# A helical minibinder against an endonuclease/exonuclease/phosphatase domain

The target was an endonuclease/exonuclease/phosphatase domain-containing protein from Erythrobacteraceae. Its site consisted of loops that mixed arginines with aromatic and aliphatic side chains.

Target sequence: MQLTFASYNIHKAVGIDRRRDPGRILAVIAEMEADVVALQEVDIRIGTRASVLDRVAIAEMGYQVASRPTRPASLGWHGNALLVRQGIEVIDVEADDLPRIEPRGAVRARINADGHEICVTGMHLDLSGLRRKRQFAHVCNASRAPGLPAVMMGDCNEWLRPIGGELGLAAHWNVVDPGHSFPSRRPVLSLDRMMHTPHWQVMEARVHATALSRQASDHLPIRATLALD

Starting binder, 90 residues: MSRAEQIRRNRARARVLQEAIRQADRDIAETARRLAEARAALRRSGGAREDRERVEFLADLLAQLREEQDMIRRAARATAERIARLERMQ

Co-folded model of the target and the binder:
């Protein structure tokens, strides 16, 4: 069984042209043809913390939202949401508060795809320092706690290639390195990361760089196709 | 990978990041020049709407370019620290 996972910091739908254009973001999501998409920065940071994406448009694209909204108008939990392809069962959703200065957090869903129960986590971590390391350790532990095949992905704001090695996580997590995702104008940093438990085999991984994705956000999406068994 | 190979790879990475910083410097300098010109035009027109809009656009673009450069500088600093650590272990 194979699933395609993607992670995308959408920058509140504001592109490098400084236009807010949710339609362009949805078009990029459609281009990726992913089964599960972890989104970051999906809500305005102030006021009602309103979603920048229309829930009806998401449903029309064939996705359901797995999230615990911060506010009634929000799509995500501190800007984090999971989109799961319709037809995949979402069993439950959990949200984590992380120590933070900015809106940071993680959303974790247990899903059933073709008889396989899977734990998927989307996250948005702090830029650097001790908070980021504690946040990452927390997400790793929580994602492994069910003992299921797991994938975690998101904007880690961590560019150093031995992220798992520095934290002693190499025995539990394999890191997918799809390439440079930031800044989308001239990518030189790998801020967006994906990690998986040893159950998975990586079939394909890449940064999703197209005419649309280069304009739609200051991050490029990352995607990977992973196989069980 | 040997320590020598790790040092070589991190030095190559540092060079890529320094070139990205220099490219951002050029973009920032050009945008700052355009912003100064736009501000002068705004003063001459007495606050015309299109001149205000152009100043706002360029100021926002300049801020964005500076934020991008700041992220690259952080990565460059971390890379330099890693090289220094690896060299101390030799």
């Amino acid at each position: 069984m194979q699933l395609t996972f993607a992670s995308y910091n959408i920058h509140k739908a504001v592109g490098i042209d400084r236009r807010r254009d949710p339609g362009r973001i949805l078009a990029v999501i459609a281009e990726m043809e992913a089964d599960v998409v972890a989104l970051q920065e999906v809500d305005i940071r102030i006021g009602t913390r309103a979603s920048v994406l229309d829930r009806v448009a998401i449903a029309e694209m064939g996705y359901q939202v797995a999230s615990r909204p911060t506010r009634p108008a929000s799509l995500g939990w501190h800007g984090n949401a999971l989109l799961v392809r319709q037809g995949i069962e979402v069993i439950d959703v959990e949200a984590d508060d992380l120590p933070r200065i900015e809106p940071r957090g993680a959303v974790r869903a247990r899903i059933n795809a073709d008889g396989h129960e899977i734990c998927v986590t989307g996250m948005h971590l702090d830029l650097s320092g001790l908070r980021r390391k504690r946040q990452f350790a927390h997400v790793c532990n929580a994602s492994r706690a069910p003992g299921l095949p797991a994938v975690m992905m998101g904007d880690c704001n961590e560019w150093l290639r031995p992220i798992g090695g520095e934290l002693g996580l190499a025995a539990h997590w394999n890191v997918v390195d799809p390439g440079h995702s930031f800044p989308s104008r001239r990518p030189v940093l790998s801020l967006d990361r994906m990690m998986h438990t040893p159950h998975w085999q990586v079939m394909e991984a890449r940064v999703h760089a197209t005419a649309l994705s280069r304009q739609a956000s200051d991050h490029l999406p990352i995607r990977a196709t992973l196989a069980l068994d | 990978m040997s320590r020598a190979e790790q040092i070589r790879r991190n030095r190559a990475r540092a060079r890529v990041l320094q070139e990205a910083i220099r490219q951002a410097d050029r973009d920032i300098a050009e945008t700052a020049r355009r912003l100064a010109e736009a501000r002068a035009a705004l003063r001459r027109s007495g606050g015309a709407r299109e001149d205000r809009e152009r100043v706002e656009f360029l100021a926002d673009l300049l801020a964005q370019l500076r934020e991008e450069q700041d992220m690259i500088r952080r990565a460059a600093r971390a890379t330099a620290e890693r090289i220094a650590r690896l060299e101390r272990m030799q």

The binder's first helix lay against target Trp159, Arg186 and Val188, while its second ran from target Arg18 past Arg185 and Phe182 to Trp159. All structures were modeled, and every verdict on binding was predicted from those models rather than measured. Each design was compared with its parent, the best binder up to that point.

## Leucine in place of Ala14, tyrosine in place of Phe57

Binder Ala14 had no lasting target contact, and Phe57 rested on target Arg18. Provided leucine and tyrosine replaced them, the binder's hold was predicted to tighten.

Leu14 found no partner, and Tyr57 stayed on Arg18. Binder Gln64 and Arg82 gained packing on target Arg18 and Leu160, respectively, while binder Met71 left target Leu191. Neither mutation could be credited alone, and both were carried forward.

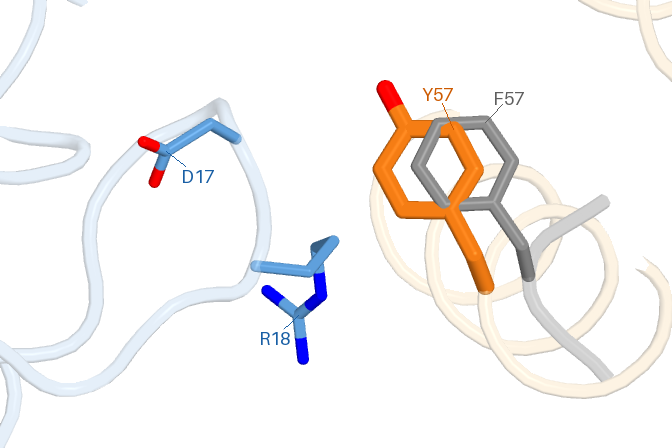
Tyrosine in place of Phe57 near target Asp17 and Arg18, with the old side chain gray, the new orange and target residues blue. Each close-up shows one of several predicted models, with close polar atoms joined by dashes; the text goes by what most predictions agree on, which may be fewer bonds.

## Valine in place of Ala20, isoleucine in place of Glu68

Binder Ala20 touched target Val188, while Glu68 lay on target Pro183 and formed a salt bridge with Arg185. The double variant's affinity was estimated to be far lower than the parent's.

No reliable pose emerged. Isoleucine cannot form a salt bridge, and valine may have crowded a close fit, but their effects were not separated.

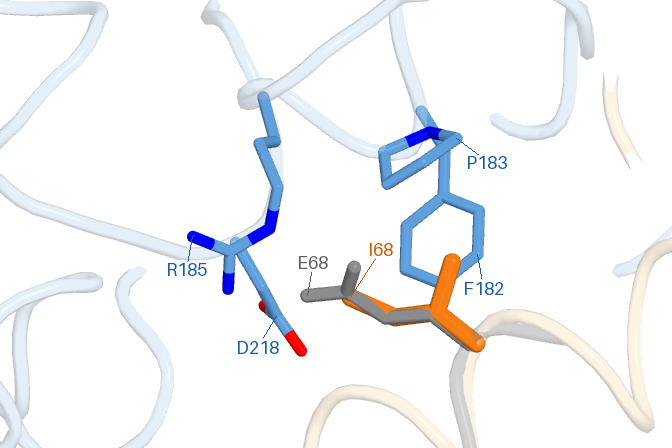
Isoleucine in place of Glu68, overlaid on the parent's pose, with target Phe182, Pro183, Arg185 and Asp218.

## Glycine in place of Ala75

Binder Ala75 sat against target Trp159. Introduced into the parent, glycine produced a predicted gain in binding.

Gly75 only grazed target Trp159 and Leu189, but the backbone of binder Met71 gained a hydrogen bond to Trp159. Removing the methyl group may have let the indole approach the helix, outweighing glycine's usual cost to helical stability. The mutation was kept.

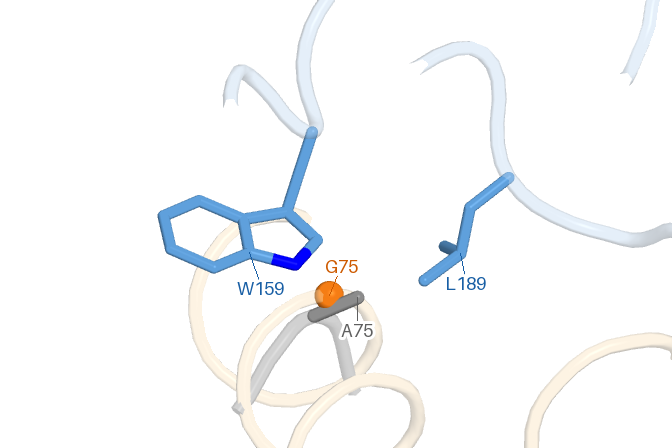
Glycine in place of Ala75, with target Trp159 and Leu189.

## Aspartate in place of Leu61, alanine in place of Arg85

Binder Leu61 brushed target Ile16, Arg18 and Arg185, and binder Arg85 paired with target Glu166. Under the two mutations, computed affinity moved sharply downward.

Ala85 lost that pairing, while Asp61 formed salt bridges with target Lys12 and Arg20 in a shifted pose. The first helix traded its original contacts on target Arg186 and Val188 for others, suggesting that the new charge pairs came with a poorer overall fit.

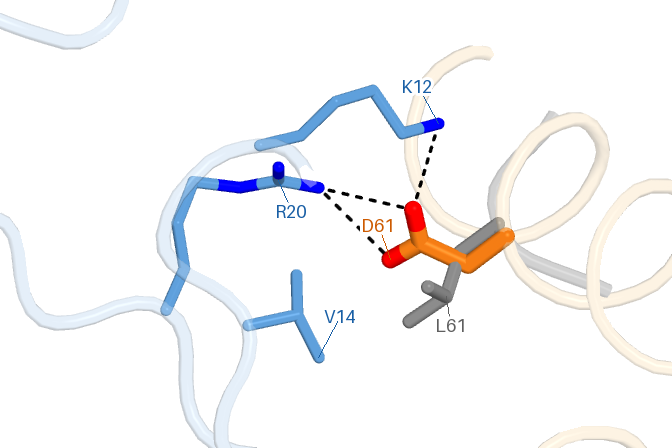
Aspartate in place of Leu61, with the parent overlaid on the new pose beside target Lys12, Val14 and Arg20.

## Glutamine in place of Leu61

Binder Leu61, lightly touching target Ile16, Arg18 and Arg185, was next changed alone. For glutamine, the predicted call was worse binding.

Gln61 hydrogen-bonded to the backbone of target Ile16, but binder Asp60 lost its salt bridge to target Arg18, apparently an unfavorable exchange.

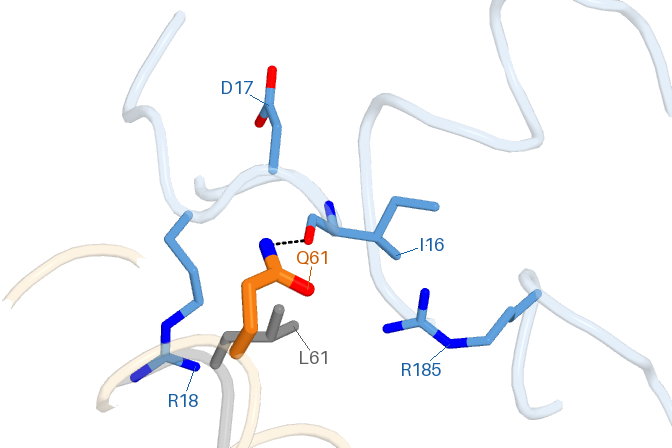
Glutamine in place of Leu61, with target Ile16, Asp17, Arg18 and Arg185.

## Tyrosine in place of Glu68

Binder Glu68 engaged target Pro183 and Arg185. In comparison to the parent, the binder carrying tyrosine showed a large loss of predicted affinity.

The binder could not be placed with confidence. A bulky neutral ring probably suited neither the space nor the neighboring positive charge.

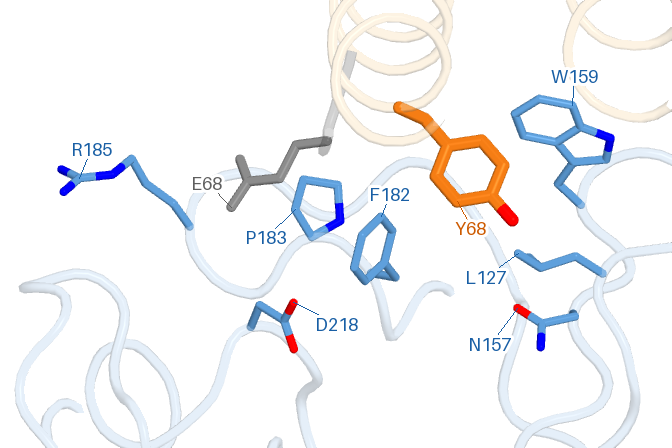
Tyrosine in place of Glu68, with target residues including Phe182, Pro183 and Arg185.

## Serine in place of Glu68

The same glutamate, partner to target Arg185, gave way to a small polar residue. With serine present, the binder's hold was expected to loosen greatly.

Ser68 hydrogen-bonded to target Asp218 in a shifted pose, and binder Gln23 and Asp27 lost target Arg186. Since small and large replacements both fared badly, the carboxylate probably helped fix the binder's position.

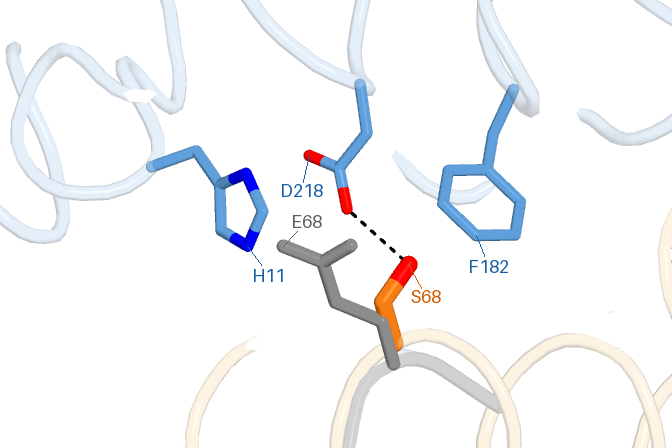
Serine in place of Glu68, with the parent overlaid on the new pose beside target His11, Phe182 and Asp218.

## Histidine in place of Ala78, tyrosine in place of Arg85

Binder Ala78 touched target Leu160, and Arg85 formed a salt bridge with target Glu166. This variant's affinity was estimated to be close to the parent's.

His78 still met Leu160, while Tyr85 had no stable partner. The salt bridge seemed dispensable, unless histidine offset its loss. Neither mutation was kept.

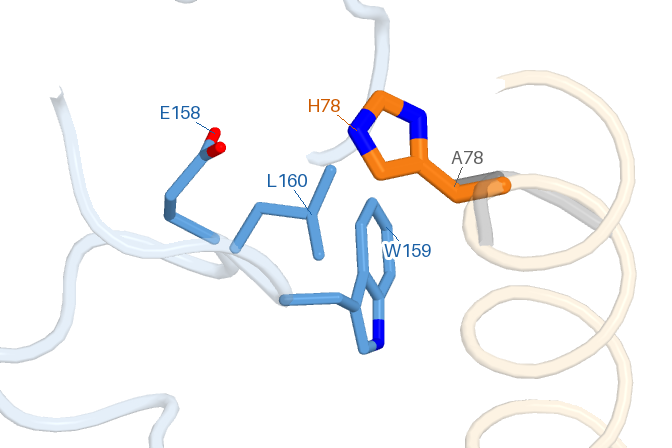
Histidine in place of Ala78, with target Glu158, Trp159 and Leu160.

## Glutamate in place of Arg82

Binder Arg82 only skimmed target Leu160 in this parent. Introducing glutamate produced no net change in predicted binding.

Glu82 lay against Leu160, presumably through its methylene groups, which would explain the indifference to charge. The parent was retained.

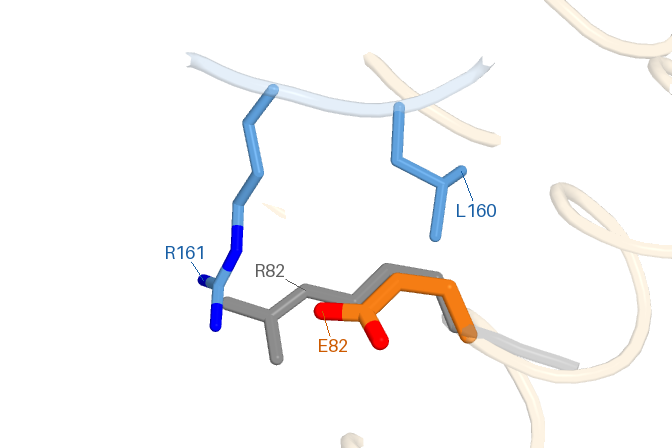
Glutamate in place of Arg82, with target Leu160 and Arg161.

## Arginine in place of Leu17, glutamate in place of Arg85

Binder Leu17 rested on target Val188, and Arg85 paired with target Glu166. Under these mutations, modeled affinity fell steeply.

Arg17 hydrogen-bonded to the Val188 backbone and touched target Leu189. Glu85 made no lasting contact, and binder Gln64 lost a hydrogen bond to target Arg18. Loss of leucine's hydrophobic fit, repulsion between Glu85 and Glu166, or both may have been responsible.

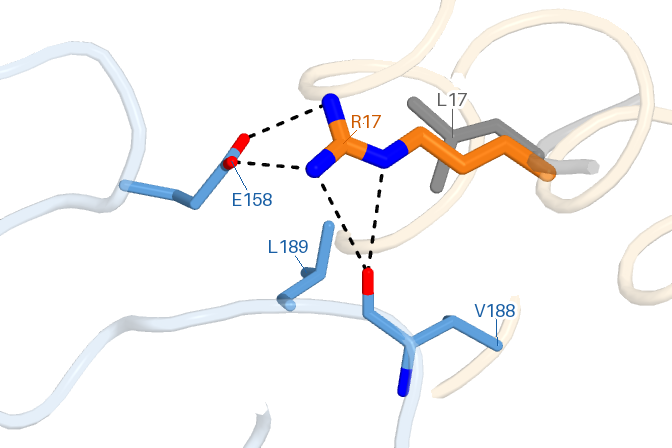
Arginine in place of Leu17, with target Glu158, Val188 and Leu189.

## Tyrosine in place of Glu67

Binder Glu67 had no persistent partner on the target. For tyrosine, the predicted call was better binding.

Tyr67 settled against target Phe182, probably burying additional aromatic surface. Around target Arg18, binder Leu61 gained packing, while Asp60 lost its packing and Gln64 its hydrogen bond. This design became the parent.

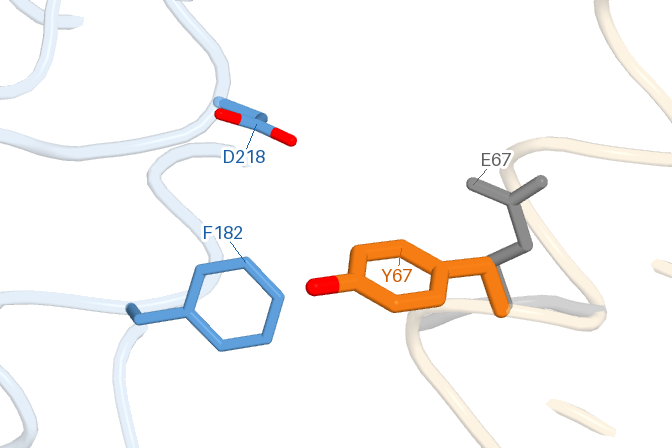
Tyrosine in place of Glu67, with target Phe182 and Asp218.

## Isoleucine in place of Asp60

Binder Asp60 formed a salt bridge with target Arg18. Compared with the parent, the binder carrying isoleucine showed a loss of computed affinity.

Ile60 touched Arg18, but binder Leu61 and Gln64 no longer packed there. Nonpolar contact seemed a poor substitute for a charge that may have held the arginine in position.

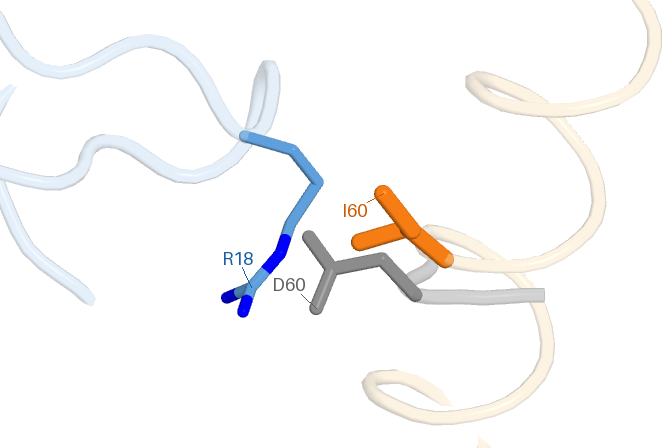
Isoleucine in place of Asp60, with target Arg18.

## Tyrosine in place of Arg13, glutamate in place of Leu61

Binder Arg13 hydrogen-bonded to the backbone of target Trp159, near the like charge of Arg161, and binder Leu61 lay on target Arg18. Provided both mutations were present, the binder's hold was predicted to stay about the same.

Tyr13 met target His180 and hydrogen-bonded to the Val188 backbone, while Glu61 formed a salt bridge with target Arg185. These contacts may only have balanced those surrendered, and the parent stood.

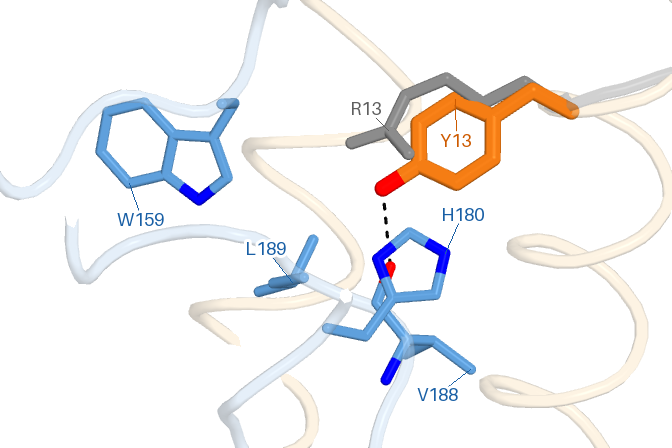
Tyrosine in place of Arg13, with target Trp159, His180, Val188 and Leu189.

## Glutamine in place of Leu61, alongside Tyr67

Glutamine was tried again, now in a parent whose Leu61 packed against target Arg18. The variant's affinity was estimated to be near the parent's.

Gln61 only brushed Arg18 and was not kept. This time binder Asp60 retained its salt bridge, which may explain why the earlier penalty did not recur.

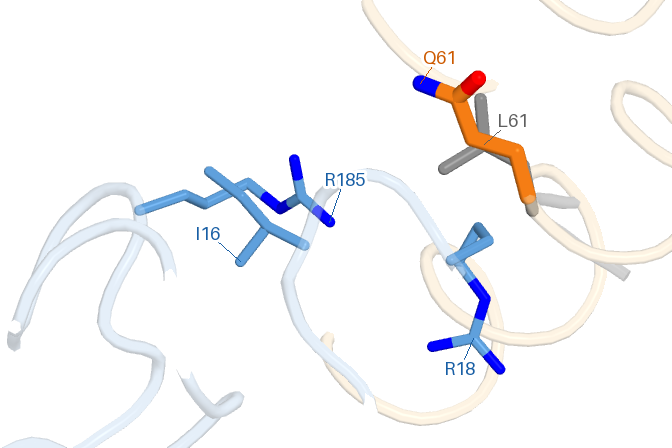
Glutamine in place of Leu61, with target Ile16, Arg18 and Arg185.

## Glutamate in place of Arg74

Binder Arg74 leaned on target Trp159. Introduced into the parent, glutamate left predicted binding essentially unchanged.

Glu74 preserved that contact, and binder Gln64 regained a hydrogen bond to target Arg18. Packing here apparently needed no positive charge. The parent was retained.

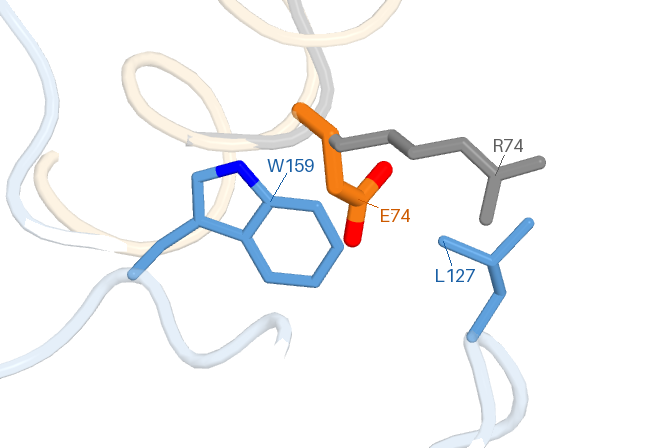
Glutamate in place of Arg74, with target Leu127 and Trp159.

## Arginine in place of Gln64

Binder Gln64 lay against target Arg18 and hydrogen-bonded to target Asp218. Under the arginine mutation, predicted affinity moved far downward.

Arg64 reached target Ile16 but sat close to target Arg185, and binder Leu61, Leu65 and Arg82 lost their packing. Extra length and positive charge among the target's arginines probably unsettled the helix.

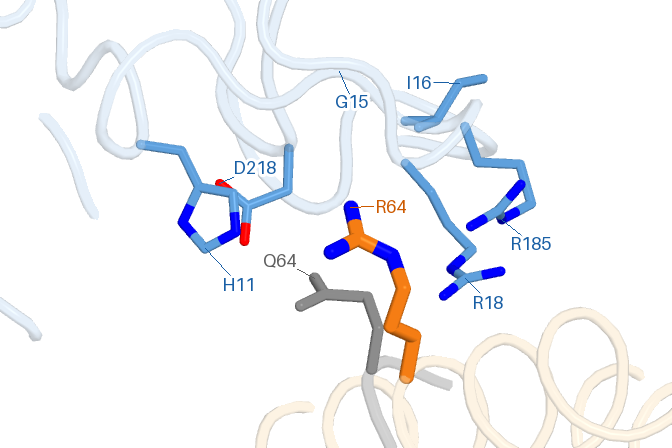
Arginine in place of Gln64, with target residues including Ile16, Arg18, Arg185 and Asp218.

## The resulting binder and the target's preferences

The best design carried leucine in place of Ala14, tyrosine in place of both Phe57 and Glu67, and glycine in place of Ala75. It was predicted to bind far better than the start, with a confidently modeled interface.

Final sequence: MSRAEQIRRNRARLRVLQEAIRQADRDIAETARRLAEARAALRRSGGAREDRERVEYLADLLAQLRYEQDMIRRGARATAERIARLERMQ

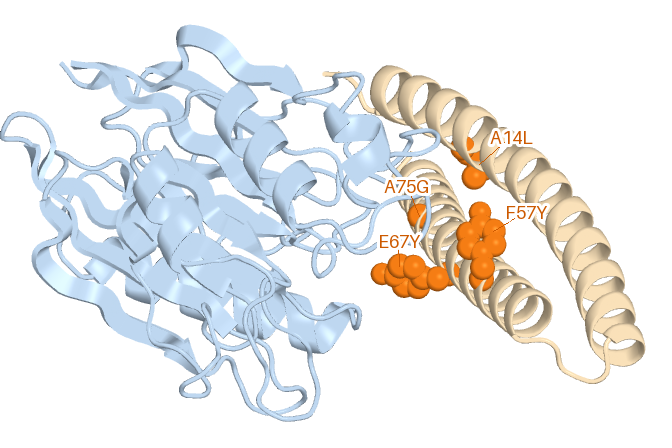
The final complex, with the target pale blue, the binder pale orange and side chains that differ from the start as orange spheres.

The predictions favored acidic binder residues facing the target's arginines, above all Glu68 opposite Arg185, and also Asp60 opposite Arg18, with neutral Gln64 between them. They rewarded aromatic Tyr67 against target Phe182 and minimal bulk at binder position 75, beside target Trp159. Binder Leu14 and Tyr57 were supported only as a pair.

The models also placed nonpolar binder Leu17, Ala20 and Ile72 around target Val188, binder Met71 among target Leu127, Trp159 and Phe182, and binder Asp27 opposite target Arg186, although none was varied alone. Binder positions 74 and 82 tolerated charge reversal.

The predictions disfavored removing the carboxylate at binder position 60 or 68 and placing arginine at 64. They also weighed against designs that gained polar contacts at the expense of the established pose, salt bridges or packing around target Val188.